The target was the polymer-forming cytoskeletal protein from Rhizobium.

Target sequence: MDDLNANIDGSIVLDRDVRFFGSVAGTLTVPAGRRFELHGSVGKDLIVEKGAAAIVAGIVHGTLINKGGDVLLTGVAERLEDRDPARPTRREAVS

Starting minibinder, 71 residues: SNRKKADMLAEIRAVLTENGYDPEAWVEIVRVVAQGGLEDKDLEKIMKILREAGYSEDVVEKVREIFEKYR

Structure prediction before any mutation:
Amino acid sequence: MDDLNANIDGSIVLDRDVRFFGSVAGTLTVPAGRRFELHGSVGKDLIVEKGAAAIVAGIVHGTLINKGGDVLLTGVAERLEDRDPARPTRREAVS
Amino acid sequence: SNRKKADMLAEIRAVLTENGYDPEAWVEIVRVVAQGGLEDKDLEKIMKILREAGYSEDVVEKVREIFEKYR
Repeated sequence: MDDLNANIDGSIVLDRDVRFFGSVAGTLTVPAGRRFELHGSVGKDLIVEKGAAAIVAGIVHGTLINKGGDVLLTGVAERLEDRDPARPTRREAVS
Repeated sequence: SNRKKADMLAEIRAVLTENGYDPEAWVEIVRVVAQGGLEDKDLEKIMKILREAGYSEDVVEKVREIFEKYR
């Protein structure tokens, strides 16, 4: 898994497993078979495909769209959309 | 609300970026905001994180003002 601290002006579809500390202005997509850790920010949507895995510990300013991946949300997303009711996004308890 | 938390964090990140962005401090601050109820104890944790990371008291005060704006 690669550690990446970059500012990306547009949208990106991951082509490797990434731990991300930077910012994406647009939408970030985690394709099937990929693992992703968000510690930075996504300016629009974060899309997690079926068969992907994500730990969302940073900020999603738009919607965290979970299409059926293995998703843990410990950070902040403005909106959450689970599109596969059998595989909802998991959250840590807030204290 | 999640909107308030996201907006708060965006402003805090901007302050850190202007004053020497520290990714480890940032991750810890996000965790405090995400997991807390935006209470005095959460602010105290954030200020401690900033001071331990070496940010000036001017930065600490700016972040405190942002926190109070959104709580």

All structures and binding effects reported here came from prediction, not from measurement.

The first variant carried R13M, which exchanged a charged arginine in helix 1 of the binder for a flexible, nonpolar methionine. The starting design, the parent at this stage, could not be placed reliably on the target, so R13 had no assignable contacts. In silico, R13M left affinity about unchanged, and it was not kept. The variant's placement was also uncertain, leaving no contacts to interpret.

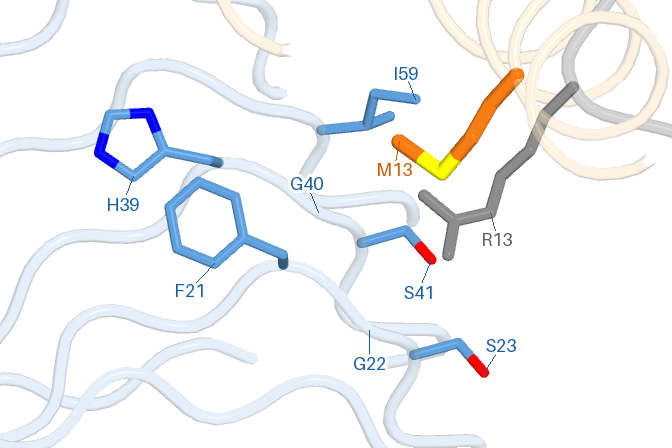
R13M is shown with the old side chain in gray, the new one in orange, and target residues including F21, G22, G40 and S41 in blue. Throughout, dashed lines are the polar contacts of just the one model drawn; the text follows the consensus of the predictions, so the two can differ.

L9Y put a larger, aromatic side chain in place of a helix 1 leucine whose partners on the target were likewise unknown. By prediction, L9Y appeared to compromise binding, and the leucine stayed. No dependable binding mode emerged with the tyrosine, so the loss could not be traced to a contact.

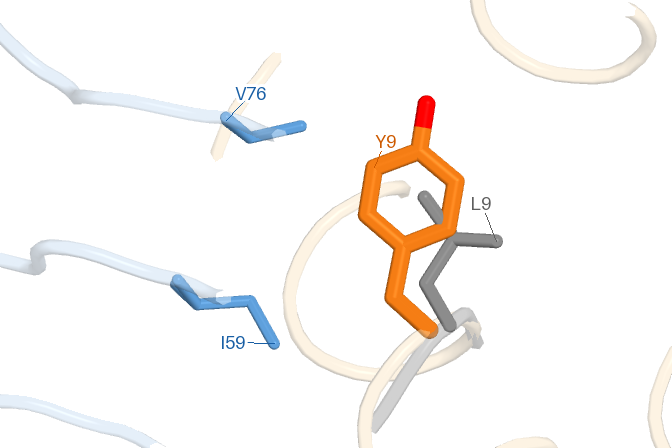
L9Y is shown near target I59 and V76, with the old binder laid onto the new pose.

N2I replaced a polar asparagine in the binder's N-terminal loop, also without defined contacts, with a branched hydrophobic residue. With N2I in place, the binder was expected to bind less well than the parent, and the substitution was dropped. The modelled complex remained too uncertain to say why.

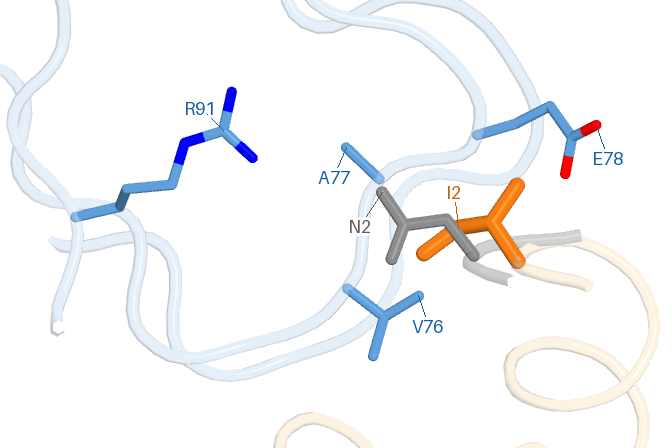
N2I is shown with target V76, A77, E78 and R91.

Q35A trimmed a helix 2 glutamine, which had no trustworthy position against the target, to a methyl group. The binder with Q35A roughly matched the parent in predicted binding and was not carried forward. Alanine generally suits a helix, but it did not settle how this binder docked.

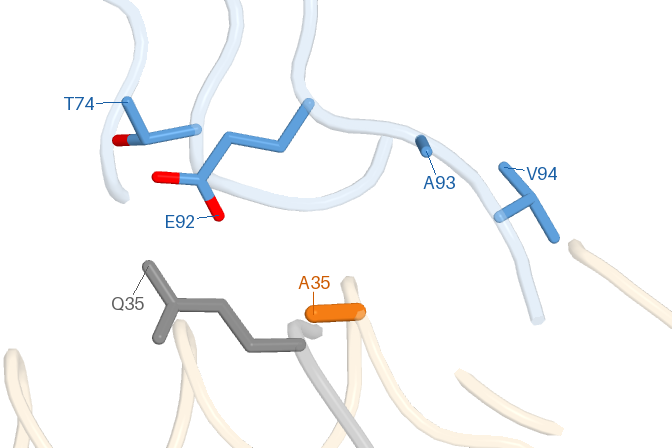
Q35A is shown with target T74, E92, A93 and V94.

Q35S gave the same unplaced position a short side chain that could still form hydrogen bonds. Against the parent, the Q35S variant about tied on computed affinity, so glutamine remained. Its docking was unresolved too. Neither tie revealed much about what Q35 might contribute to a well-defined interface.

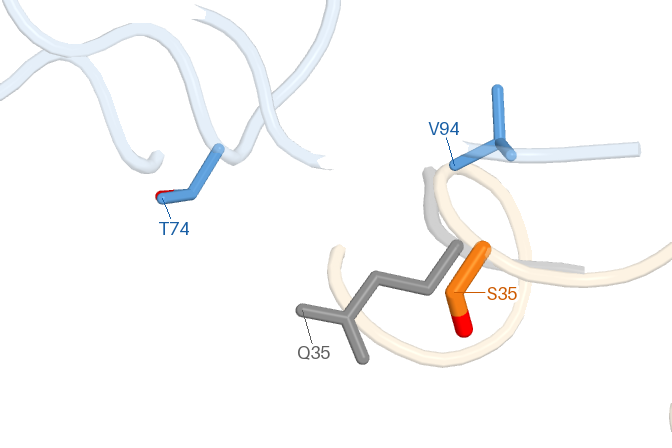
Q35S is shown with target T74 and V94.

W26F reduced a helix 2 tryptophan, whose contacts were also undetermined, to a single aromatic ring. When binding was modelled for the W26F variant, the result was a large gain, and it became the parent. The binder now took up a defined position, with F26 resting against target I59. Phenylalanine kept a hydrophobic face while shedding the bulk and the NH group of the indole. The smaller ring probably fitted against the isoleucine in a way that let the surrounding helices seat, although without a reliable starting complex a tryptophan clash could only be conjectured.

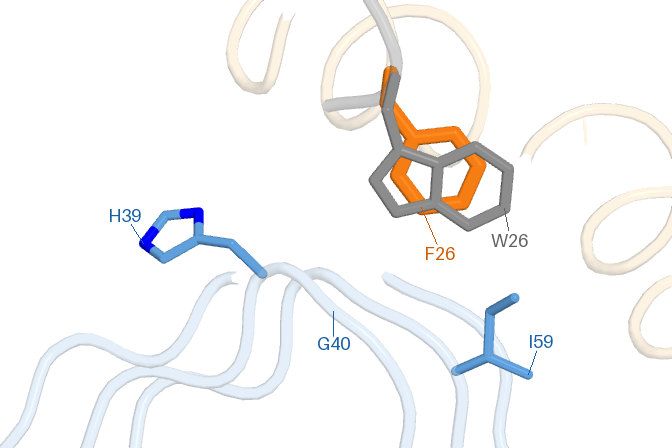
W26F is shown with target H39, G40 and I59.

V27K, made on the W26F parent, introduced a long, positively charged side chain at the next helix 2 position, where valine had lain against target H39. In silico, V27K lowered affinity sharply, and it was discarded. The lysine touched target A57 instead of H39. A likely explanation was that this site suited a compact nonpolar group, and that lysine gave up the valine's fit while bringing a charge into the interface with no salt bridge to offset it.

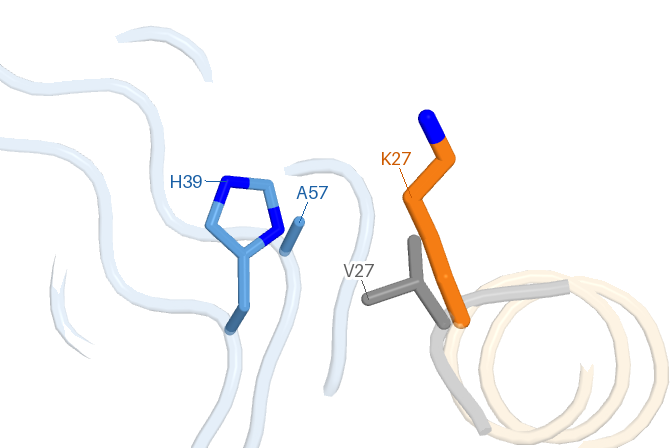
V27K is shown with target H39 and A57.

R64K swapped one basic residue for another in helix 4, where the arginine had made no lasting contact with the target. According to the calculation, R64K appeared to be neutral, and the parent was retained. The lysine did not engage the target steadily either, consistent with a conservative change away from the binding face.

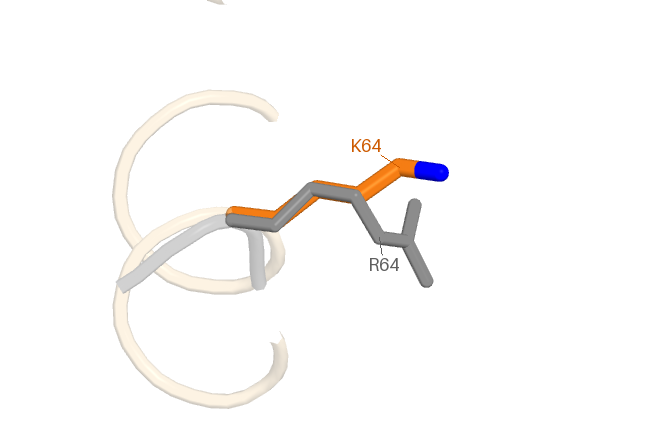
R64K is shown with no target residue close enough to be drawn.

L9Y was then tried on the W26F parent, in which the helix 1 leucine nestled against target I59 and V76. With L9Y in place, the binder was predicted to bind far worse, so L9 was kept. The variant no longer had a reliable position on the target. Leucine was a natural partner for those two aliphatic side chains, whereas the longer, rigid tyrosine may have crowded them or buried its hydroxyl without a partner. The direction agreed with the earlier L9Y result.

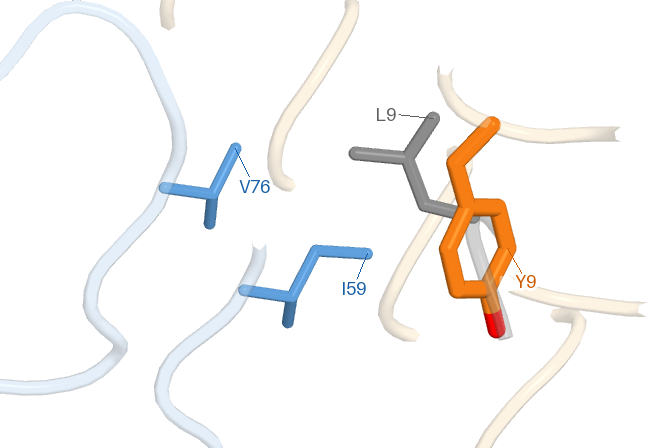
L9Y is shown with target I59 and V76.

R13E reversed the charge of the helix 1 arginine, which in the parent formed hydrogen bonds to the backbone of target F21 and G22. The binder with R13E fell far short of the parent in predicted binding and was set aside. The glutamate made a hydrogen bond to target S41 in place of those backbone bonds. Arginine can donate to backbone carbonyl oxygens, while a carboxylate cannot and tends to repel them, so the penalty may have come chiefly from placing a negative charge against this loop.

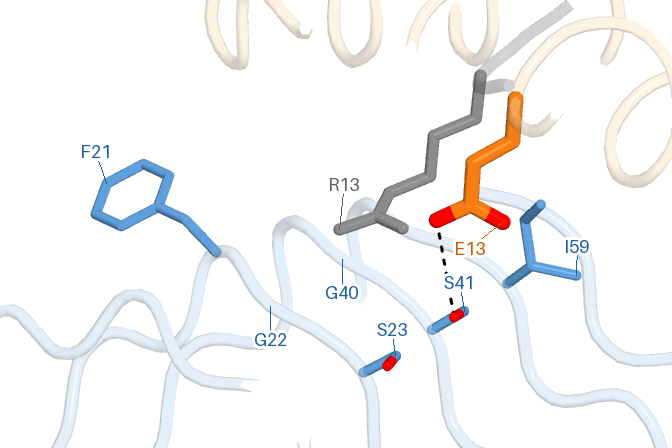
R13E is shown with target residues including F21, G22, S23 and S41.

V27Y returned to the helix 2 valine that rested on target H39, this time substituting an uncharged aromatic residue. Against the parent, the V27Y variant lost heavily on computed affinity, and the valine stayed. The variant could not be positioned with any certainty, so no contacts could be assigned to the tyrosine. Lysine and tyrosine differ greatly in chemistry, but both reach much farther than valine. Their shared outcome suggested that space was the main constraint here, perhaps because helix 2 lay close to the target surface.

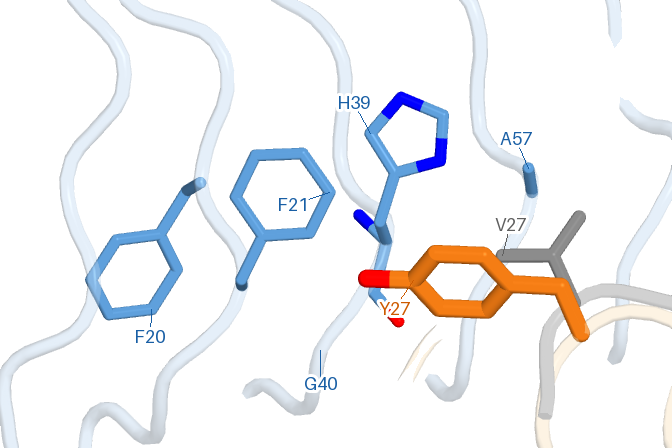
V27Y is shown with target F20, F21, H39, G40 and A57.

N2F placed an aromatic ring in the N-terminal loop, where the asparagine had hydrogen-bonded to the backbone of target A77 and leaned on target E78. When binding was modelled for the N2F variant, the result was a large loss relative to the parent, and it was not kept. Its binding mode became uncertain. A phenylalanine side chain could not supply the hydrogen bond, and isoleucine had also fared worse than asparagine here, which suggested that this edge of the interface favored a small polar group over a hydrophobic one.

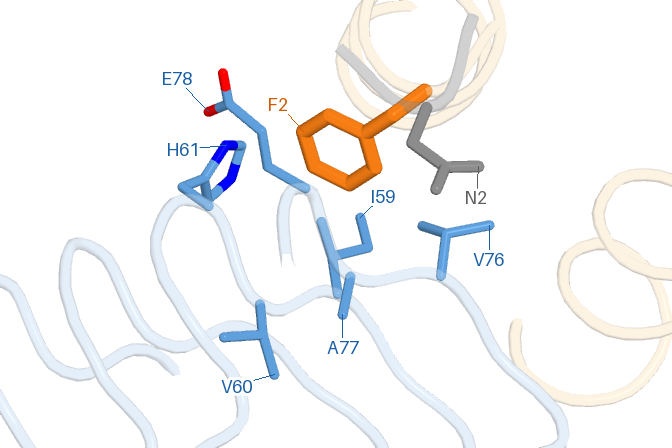
N2F is shown with target residues including H61, V76, A77 and E78.

A6V added two methyl groups to a helix 1 alanine that had only grazed target I59, H61 and V76. In silico, A6V raised affinity greatly, and A6V/W26F became the parent. The valine made full contact with all three residues and also reached target E78, while binder N2 gained a contact with target V76. The branched side chain probably filled a space that alanine had left open, extending the nonpolar patch that binder L9 and F26 formed around target I59. That closer fit apparently outweighed valine's weaker preference for a helix.

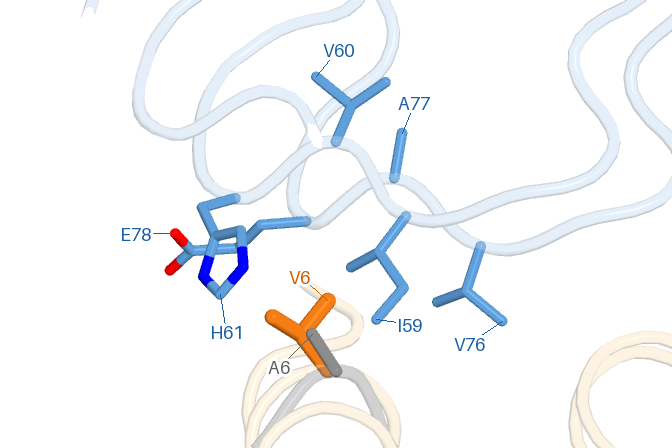
A6V is shown with target residues including I59, H61, V76 and E78.

R13M was tried again on the A6V/W26F parent, where the arginine still hydrogen-bonded to the backbone of target F21 and G22. By prediction, R13M appeared to be neutral, and the arginine was retained. The methionine only brushed target G22, G40 and S41, but binder Y21 picked up a hydrogen bond to the backbone of target F21, which may have made up for part of what was lost. The arginine's bonds therefore seemed dispensable in this parent, supporting the idea that R13E had suffered mainly from its negative charge.

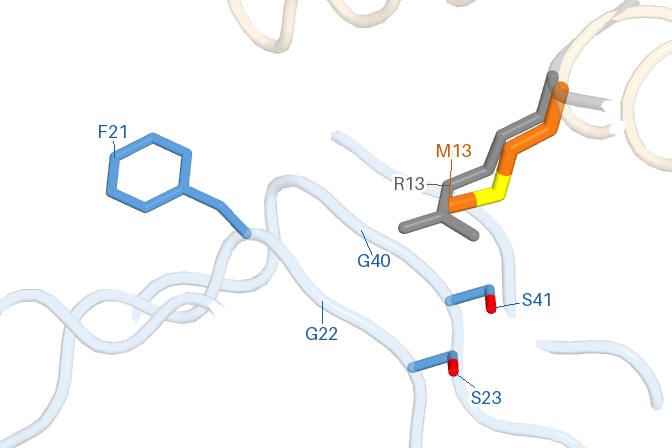
R13M is shown with target F21, G22, S23, G40 and S41.

Y21L replaced the tyrosine in the binder's loop between helices 1 and 2, which had made only glancing contact with target F21 and H39, with a smaller aliphatic residue. With Y21L in place, the binder was expected to bind better, and A6V/Y21L/W26F became the parent. The leucine itself had no persistent contact with the target, although binder V27 now also lay against target A57. The leucine's contacts thus did not explain the gain. Removing the ring may have let the loop and the start of helix 2 settle a little differently.

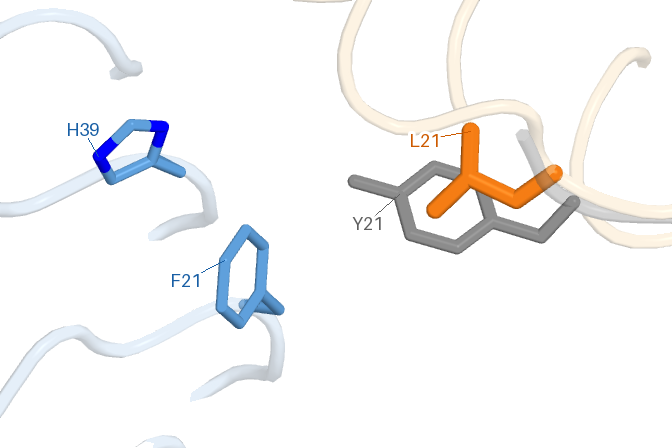
Y21L is shown with target F21 and H39.

V30F put an aromatic ring in the middle of helix 2, where valine had sat against target G58 and G75. The binder with V30F underperformed the parent by a wide margin in predicted binding, and it was dropped. No well-defined complex emerged for the variant. Glycines have no side chains, so the valine had been lying directly on the target's backbone. That surface probably had little room to yield, and the larger ring may have held the helix away from it.

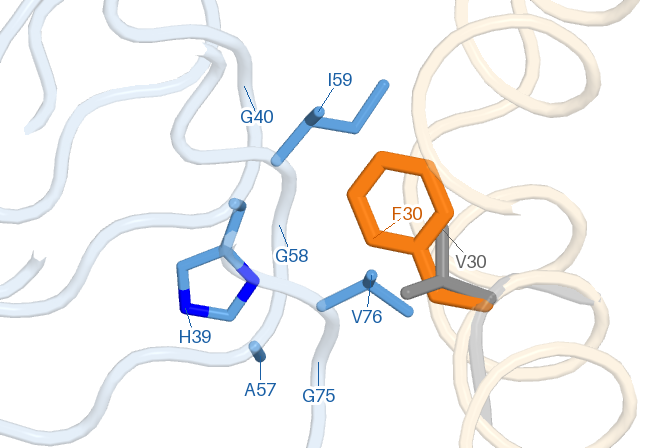
V30F is shown with target residues including A57, G58, I59 and G75, with the variant laid onto the earlier design's pose.

The best design overall was A6V/Y21L/W26F, which was predicted to bind far better than the starting design and had a confidently modelled interface.

Final sequence: SNRKKVDMLAEIRAVLTENGLDPEAFVEIVRVVAQGGLEDKDLEKIMKILREAGYSEDVVEKVREIFEKYR

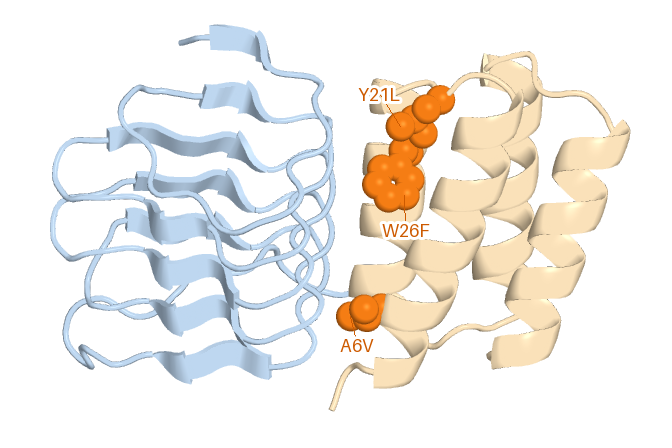
The whole final complex is shown with the target in pale blue, the binder in pale orange, and the A6V/Y21L/W26F side chains as orange spheres.

The predictions favored a closely fitted hydrophobic face on binder helices 1 and 2, centered on target I59. That meant valine over alanine at binder position 6, against target I59, H61 and E78; leucine at 9, against target I59 and V76; and phenylalanine over tryptophan at 26, also against I59. Compact valines suited position 27, beside target H39 and A57, and position 30, on target G58 and G75. Leucine was preferred to tyrosine at binder position 21, apparently for indirect reasons.

Around that core, the predictions favored asparagine at binder position 2, bonded to the backbone of target A77, and accepted either arginine or methionine at 13. In the final model, binder R3 and R31 formed salt bridges with target E78 and E92, respectively, and binder P23 and A34 rested on target F21 and G75, but none of these was varied. Binder Q35 hydrogen-bonded to target E92 and had been varied only before the docking was defined. The choices to avoid, by prediction, were a negative charge at 13, bulky hydrophobic residues at 2, lysine at 27, and aromatic rings in place of the aliphatic side chains at 9, 27 and 30.